# Shaping a minibinder against holo-[acyl-carrier-protein] synthase

A lone tryptophan marks this site on holo-[acyl-carrier-protein] synthase from Gammaproteobacteria. It shares the surface with phenylalanines, a cluster of arginines and a glycine-containing loop. The binder is a helical protein of 76 residues.

Target sequence: MILGIGTDLAVIERVAQAVERRGERFARRILTDYELERFRTHPQPVSYLAKRFAAKEAAAKAIGTGIGKISWQDLEIRSAESGAPQLVLLGAAAERYQNYPQLVCHLSISDDGGLAQAFVVLEARG

Starting binder: SLRERRYKRHIRRLKRFVRRLIRRYAGHPRVVENLEIMEDDLEVLLFADVSAGELALKQLGEAINDYAKYIRVVAQ

Folding the sequences together gives this model.
């Protein structure tokens, strides 16, 4: 059963400008500690951040609450063993789905033409 | 859209208010640090669209106003 769908686009250059002006503290407001460690050593940190922002915005839309009842840090993008991006719900976001024994988060991320795009589908199995 | 423009205008207004508070309380490092975190949160919301960010903006606006009242009393 599909519980929600969300999509988002982030302009990479605008993220670059924010990072240039505010430094890592800007990224910290978006990223979890896990993601922030990877941001610090990533060969393309601005693109990394833009992709996570787009993914988290798409996730918040799929959840339907937006940000407020859940935070940016309640959403974490990891890499599956296949290398594919994996959305992990934490804290308040995870609690919203605790009655679904098998929640599946489908996530697709790409970038092209200076835009980072993400698409999220939340699915209840079983 | 009109809703999106009003959302971004509200963020920009709050950013100006927070920046004025940062200048006023420049001699209070902890106050400045907290205000800078709030400014960073406003900057992140500027990248979000209204459907994702409007609840967070309402909550943050209330927190900023409450904090401004608090620091007026305790950071004399």
């Amino acid at each position: 059963m599909i519980l929600g769908i969300g999509t988002d686009l982030a302009v990479i250059e605008r993220v670059a400008q924010a990072v240039e002006r505010r430094g890592e503290r800007f990224a910290r407001r978006i990223l979890t500690d896990y993601e922030l460690e990877r941001f610090r050593t990533h060969p393309q940190p601005v693109s990394y951040l833009a992709k996570r922002f787009a993914a988290k915005e798409a996730a918040a839309k799929a959840i339907g609450t937006g940000i407020g009842k859940i935070s940016w840090q309640d959403l974490e993008i990891r890499s599956a063993e296949s290398g594919a991006p994996q959305l992990v719900l934490l804290g308040a976001a995870a609690e919203r789905y605790q009655n679904y024994p098998q929640l599946v988060c489908h996530l697709s991320i790409s970038d092209d033409g200076g835009l980072a795009q993400a698409f999220v589908v939340l699915e209840a199995r079983g | 859209s009109l809703r999106e423009r009003r959302y971004k205008r509200h963020i920009r207004r709050l950013k100006r208010f927070v920046r004025r508070l940062i200048r006023r309380y420049a001699g209070h490092p902890r106050v400045v640090e907290n205000l800078e975190i709030m400014e960073d949160d406003l900057e992140v919301l500027l990248f979000a669209d209204v459907s994702a960010g409007e609840l967070a903006l309402k909550q943050l606006g209330e927190a900023i106003n409450d904090y401004a009242k608090y620091i007026r009393v305790v950071a004399q």

All structures here are predicted, and every change in binding is a computational model's judgment of them, not a measurement. Each candidate makes one edit to the template, meaning the best design so far.

## The target's loop and helical face

Binder A56, in helix 3, rests against target I67 and shares a backbone hydrogen bond with it. Is the A56T candidate a poorer binder than the template?

Prediction: Yes, a far poorer one, and A56 stays. The model cannot place this candidate reliably. Threonine branches next to the backbone, which may disturb the helix where it meets the target's loop.

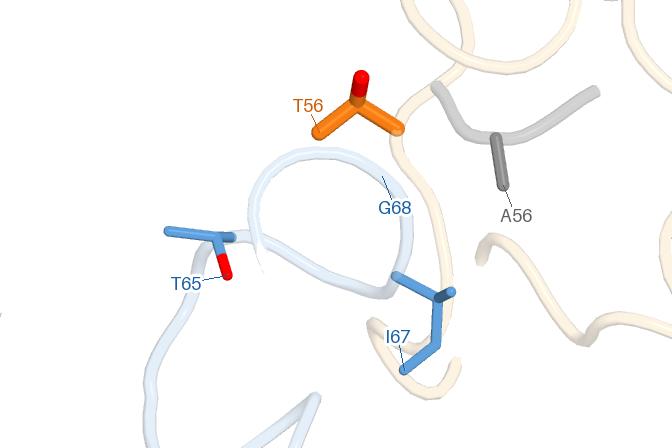
A56T is overlaid on the template's pose, with the old side chain gray, the new one orange, and target T65, I67 and G68 blue. Throughout, dashed lines are the polar contacts of just the one model drawn; the discussion ignores those that don't recur across predictions.

Binder E36, in helix 2, lies against target R25, forming a salt bridge and a hydrogen bond involving the backbone. Will the target be bound less tightly after E36R?

Prediction: Yes, much less tightly, so the edit is dropped. No dependable bound arrangement emerges. Reversing the charge probably turns attraction to R25 into repulsion.

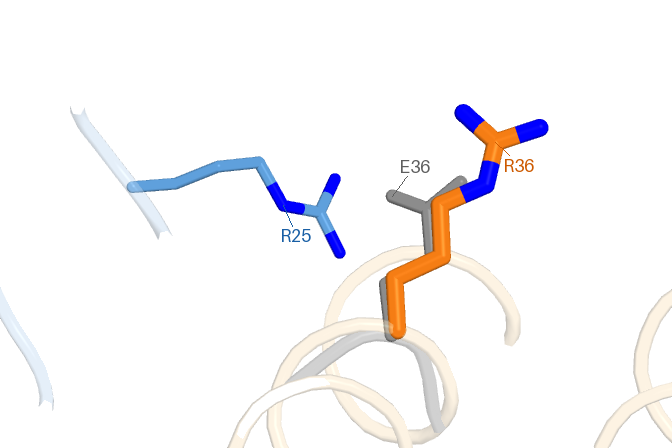
E36R is overlaid on the template's pose beside target R25.

Binder V44, in helix 2, nestles among target F26, I30 and W72. In terms of binding, is V44I an improvement or a regression?

Prediction: A regression, and valine remains. The candidate's placement is uncertain, but this hydrophobic patch may lack room for an extra carbon.

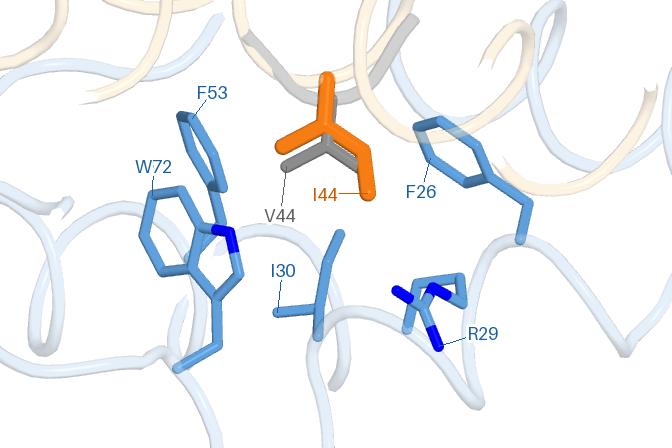
V44I is shown with target F26, R29, I30, F53 and W72.

Binder I37, also in helix 2, only grazes target R25 and R29. If I introduce I37D, does binding go down?

Prediction: Yes, it drops, and the template is unchanged. The aspartate gains a salt bridge to target R29, so the contacts do not explain the loss. Aspartate's low preference for helices may outweigh the new pairing.

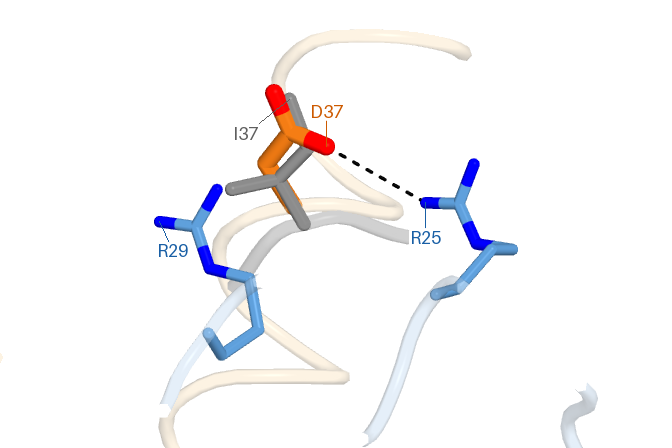
I37D appears beside target R25 and R29.

Binder A52, in helix 3, touches target E57 and makes a backbone hydrogen bond with target I67. Following A52V, how does binding compare with the template's?

Prediction: The candidate binds far better and becomes the template. Valine keeps both interactions and also presses against target A60, K61 and I67. It probably fills space that alanine leaves empty, covering nonpolar surface that includes the carbon stems of charged side chains.

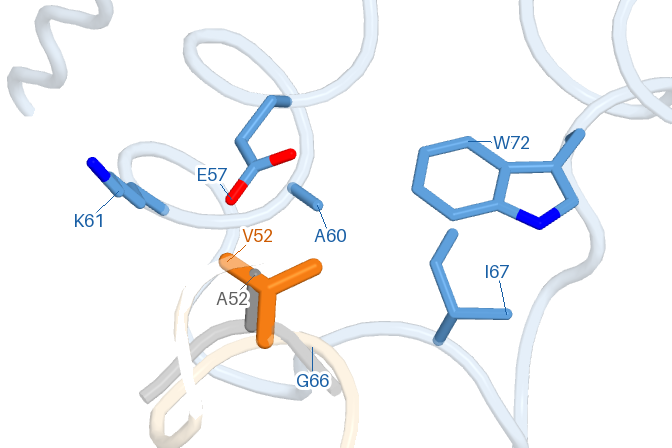
A52V is shown among target E57, A60, K61, G66, I67 and W72.

## The arginine cluster and the aromatic patch

With V52 in place, binder E36 still leans on target R25 and forms a salt bridge with it. Does E36R make the association less stable on this template?

Prediction: Yes, far less stable, and E36 is kept. Again the model finds no trustworthy placement. The gain at position 52 apparently cannot offset two positive charges facing each other.

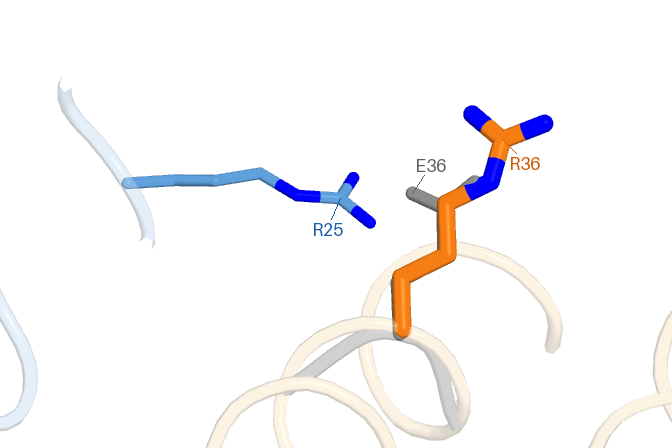
E36R is laid onto the V52 template's pose near target R25.

Binder V44 still meets target F26, I30 and W72. Is the V44I candidate a poorer binder than the present template?

Prediction: Yes, a poorer binder, so it is set aside. Isoleucine keeps those neighbors and reaches target R29, but binder D40 loses its packing against R29, and binder A48 loses its contact with target W72. The added bulk seems to nudge nearby residues out of place.

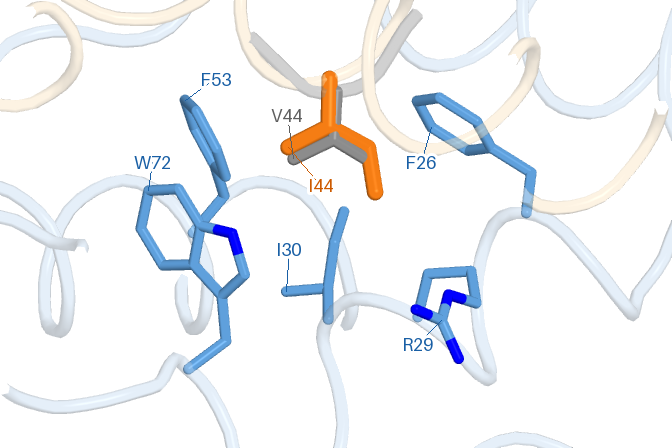
V44I on the V52 template is drawn with target F26, R29, I30, F53 and W72.

Binder D40, in helix 2, forms salt bridges with target R22 and R25 and lies against R25 and R29. Will the target be bound less tightly after D40W?

Prediction: Yes, much less tightly, and the template stands. There is no reliable structure to inspect. The broad, rigid indole ring may be too large for the space among these arginines.

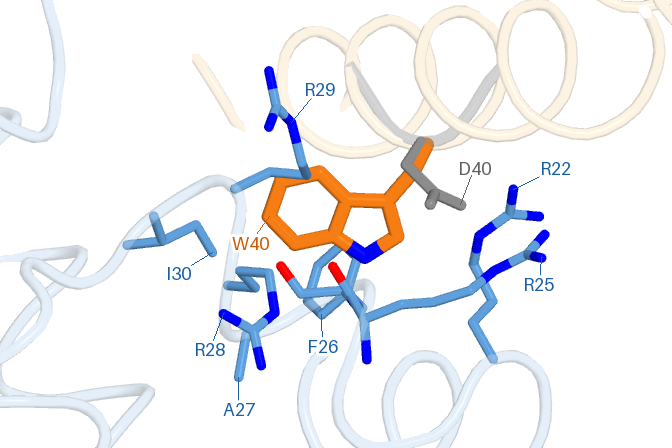
D40W is overlaid on the template's pose near target R22, R25, F26 and R29.

Binder A48, in the loop between helices 2 and 3, touches target W72. For binding, is A48Q an improvement or a regression?

Prediction: A large regression, so alanine stays. The model does not settle on a credible complex. A longer, polar side chain is plausibly hard to accommodate beside the tryptophan.

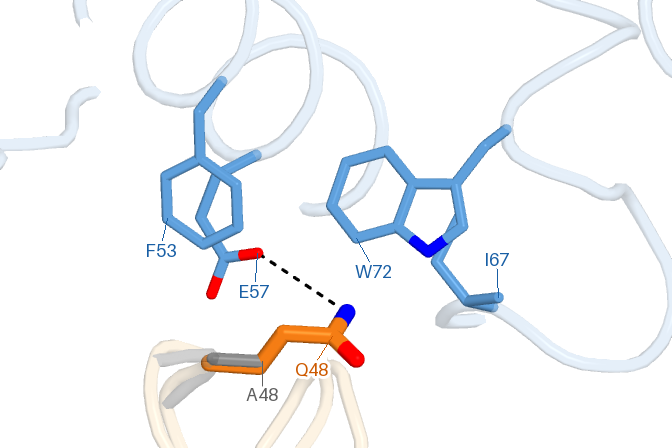
A48Q is shown with target F53, E57, I67 and W72.

Binder D40 still pairs with target R22 and R25 and touches R29. If I introduce D40I, does binding go down?

Prediction: No, it goes up, and I40 joins V52 in the template. Isoleucine gives up the salt bridges but fits against target R22, R25, F26 and R29, while binder E43 loses its packing against R22 and F26. A medium-sized hydrophobic group probably suits the phenylalanine ring and the arginines' carbon stems, without tryptophan's bulk.

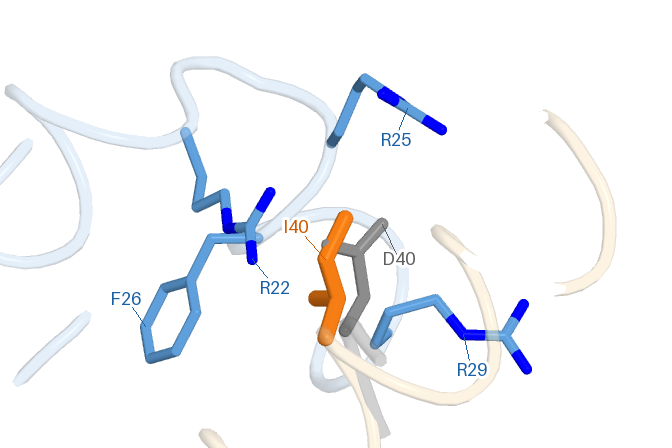
D40I appears among target R22, R25, F26 and R29.

## Helix 3, the connecting loop and helix 2

Binder A56 retains its contact and backbone hydrogen bond with target I67. Following A56F, how does the candidate compare with the template?

Prediction: It binds comparably, and the template keeps alanine. Phenylalanine preserves both interactions and finds no new partner. Since a large ring is tolerated, threonine's trouble on the earlier template more likely reflects branching or polarity than size.

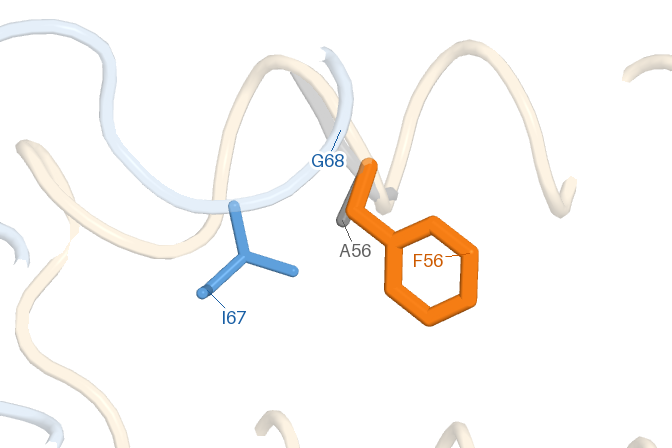
A56F is shown beside target I67 and G68.

Binder A48 still sets its methyl group near target W72. Does A48W make the association less stable?

Prediction: Yes, much less stable, and the edit is discarded. The new ring touches target F53, E57 and W72. Binder L46 gains a backbone hydrogen bond to target R14, binder V52 reaches W72, and binder D49 is no longer near the like charge of target D8. However, binder I40 loses target R29, and binder V44 loses W72. The bulk may shift helix 2 out of its seat. Together with A48Q, this suggests that position 48 needs to be small.

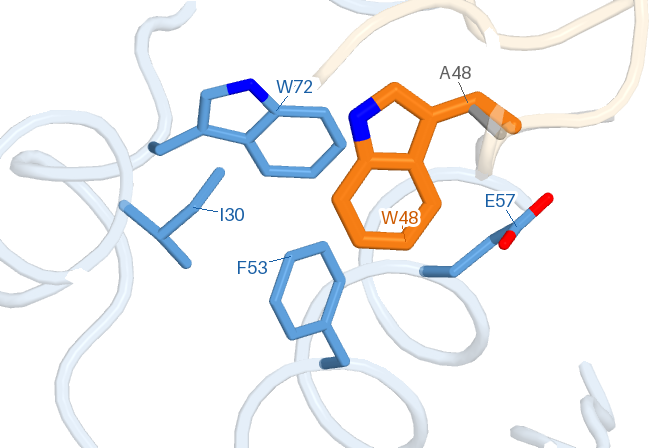
A48W is drawn with target I30, F53, E57 and W72.

Binder D41, in helix 2, forms a salt bridge with target R29. Is the D41Y candidate a poorer binder than the template?

Prediction: Yes, far poorer, so D41 remains. Its bound position is unresolved. Tyrosine cannot supply the negative charge that pairs with R29, and its ring may also crowd the interface.

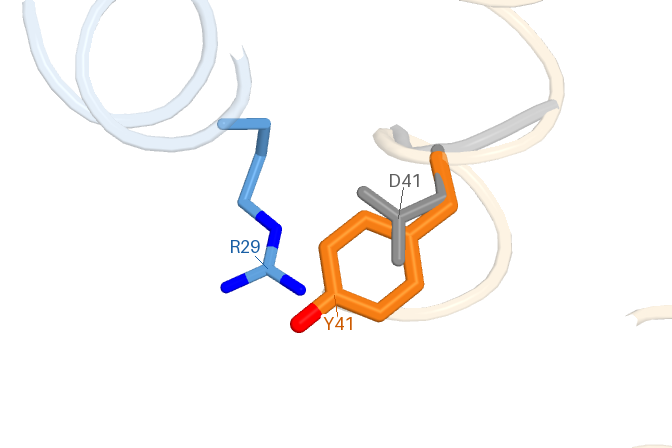
D41Y is overlaid on the template's pose beside target R29.

Binder Q59, in helix 3, lies against target G68. Will the target be bound less tightly after Q59A?

Prediction: Yes, much less tightly, and glutamine is retained. The model offers no dependable complex. Alanine is probably too short to reach the target's loop, though that modest contact hardly explains so large a loss.

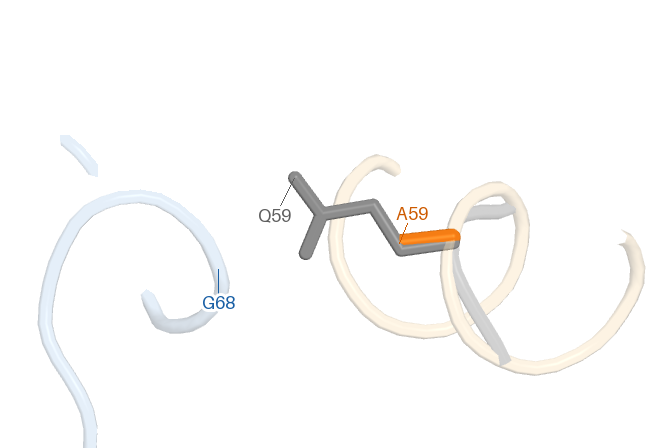
Q59A is laid onto the template's pose near target G68.

Binder F47, at the end of helix 2, contacts target R14, V15, A18, F26 and F53. In terms of binding, is F47L an improvement or a regression?

Prediction: An improvement, and L47 enters the template. Leucine no longer reaches target A18 but keeps the other neighbors. The contacts alone do not explain the gain, although a smaller, more flexible hydrophobic side chain may settle in with less strain.

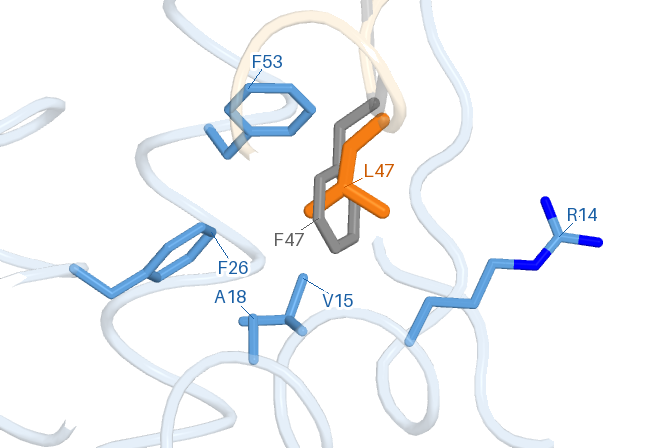
F47L is shown among target R14, V15, A18, F26 and F53.

Binder E36 now meets target R25 through a salt bridge alone. If I introduce E36D, does binding go down?

Prediction: No, it holds steady, and the template keeps E36. The shorter aspartate still pairs with R25. Taken with E36R, this suggests that charge matters more here than length.

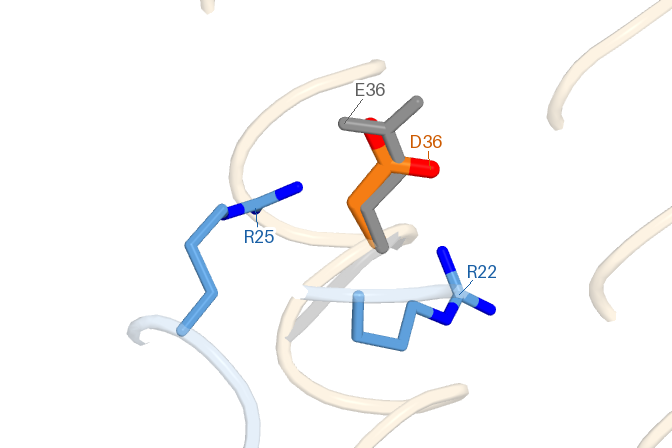
E36D appears beside target R22 and R25.

## The whole interface

The best design carries D40I, F47L and A52V, and it is predicted to bind far better than the start, with a confidently modelled interface.

Final binder: SLRERRYKRHIRRLKRFVRRLIRRYAGHPRVVENLEIMEIDLEVLLLADVSVGELALKQLGEAINDYAKYIRVVAQ

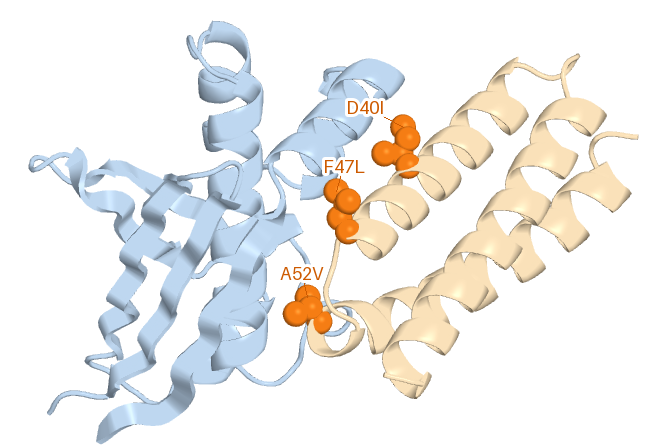
The final complex shows the target in pale blue and the binder in pale orange, with the side chains from D40I, F47L and A52V as orange spheres.

What does this target want from a binder? The predictions favor a core of moderately sized hydrophobic side chains. Binder I40, V44 and L47 run along one face of helix 2 and all meet target F26, while binder V52 fits beside target E57, K61 and I67. Fit appears to count for more than added contact: valine is preferred to isoleucine at 44, leucine to phenylalanine at 47, and alanine to glutamine or tryptophan at 48, next to target W72.

Around that core, the predictions favor acidic residues at binder positions 36 and 41, facing target R25 and R29. Binder E39, E43 and D49 also form modelled salt bridges, though no candidate tests them. An acid is not preferred beside every arginine, since isoleucine outperforms aspartate at both 37 and 40.

Along the target's loop, the favored design keeps backbone hydrogen bonds from binder positions 52 and 56 to target I67, and binder Q59 against target G68. Either alanine or phenylalanine serves at 56. The largest predicted penalties, and so the choices to avoid, are arginine at 36, tryptophan at 40, tyrosine at 41, a large side chain at 48, threonine at 56 and alanine at 59.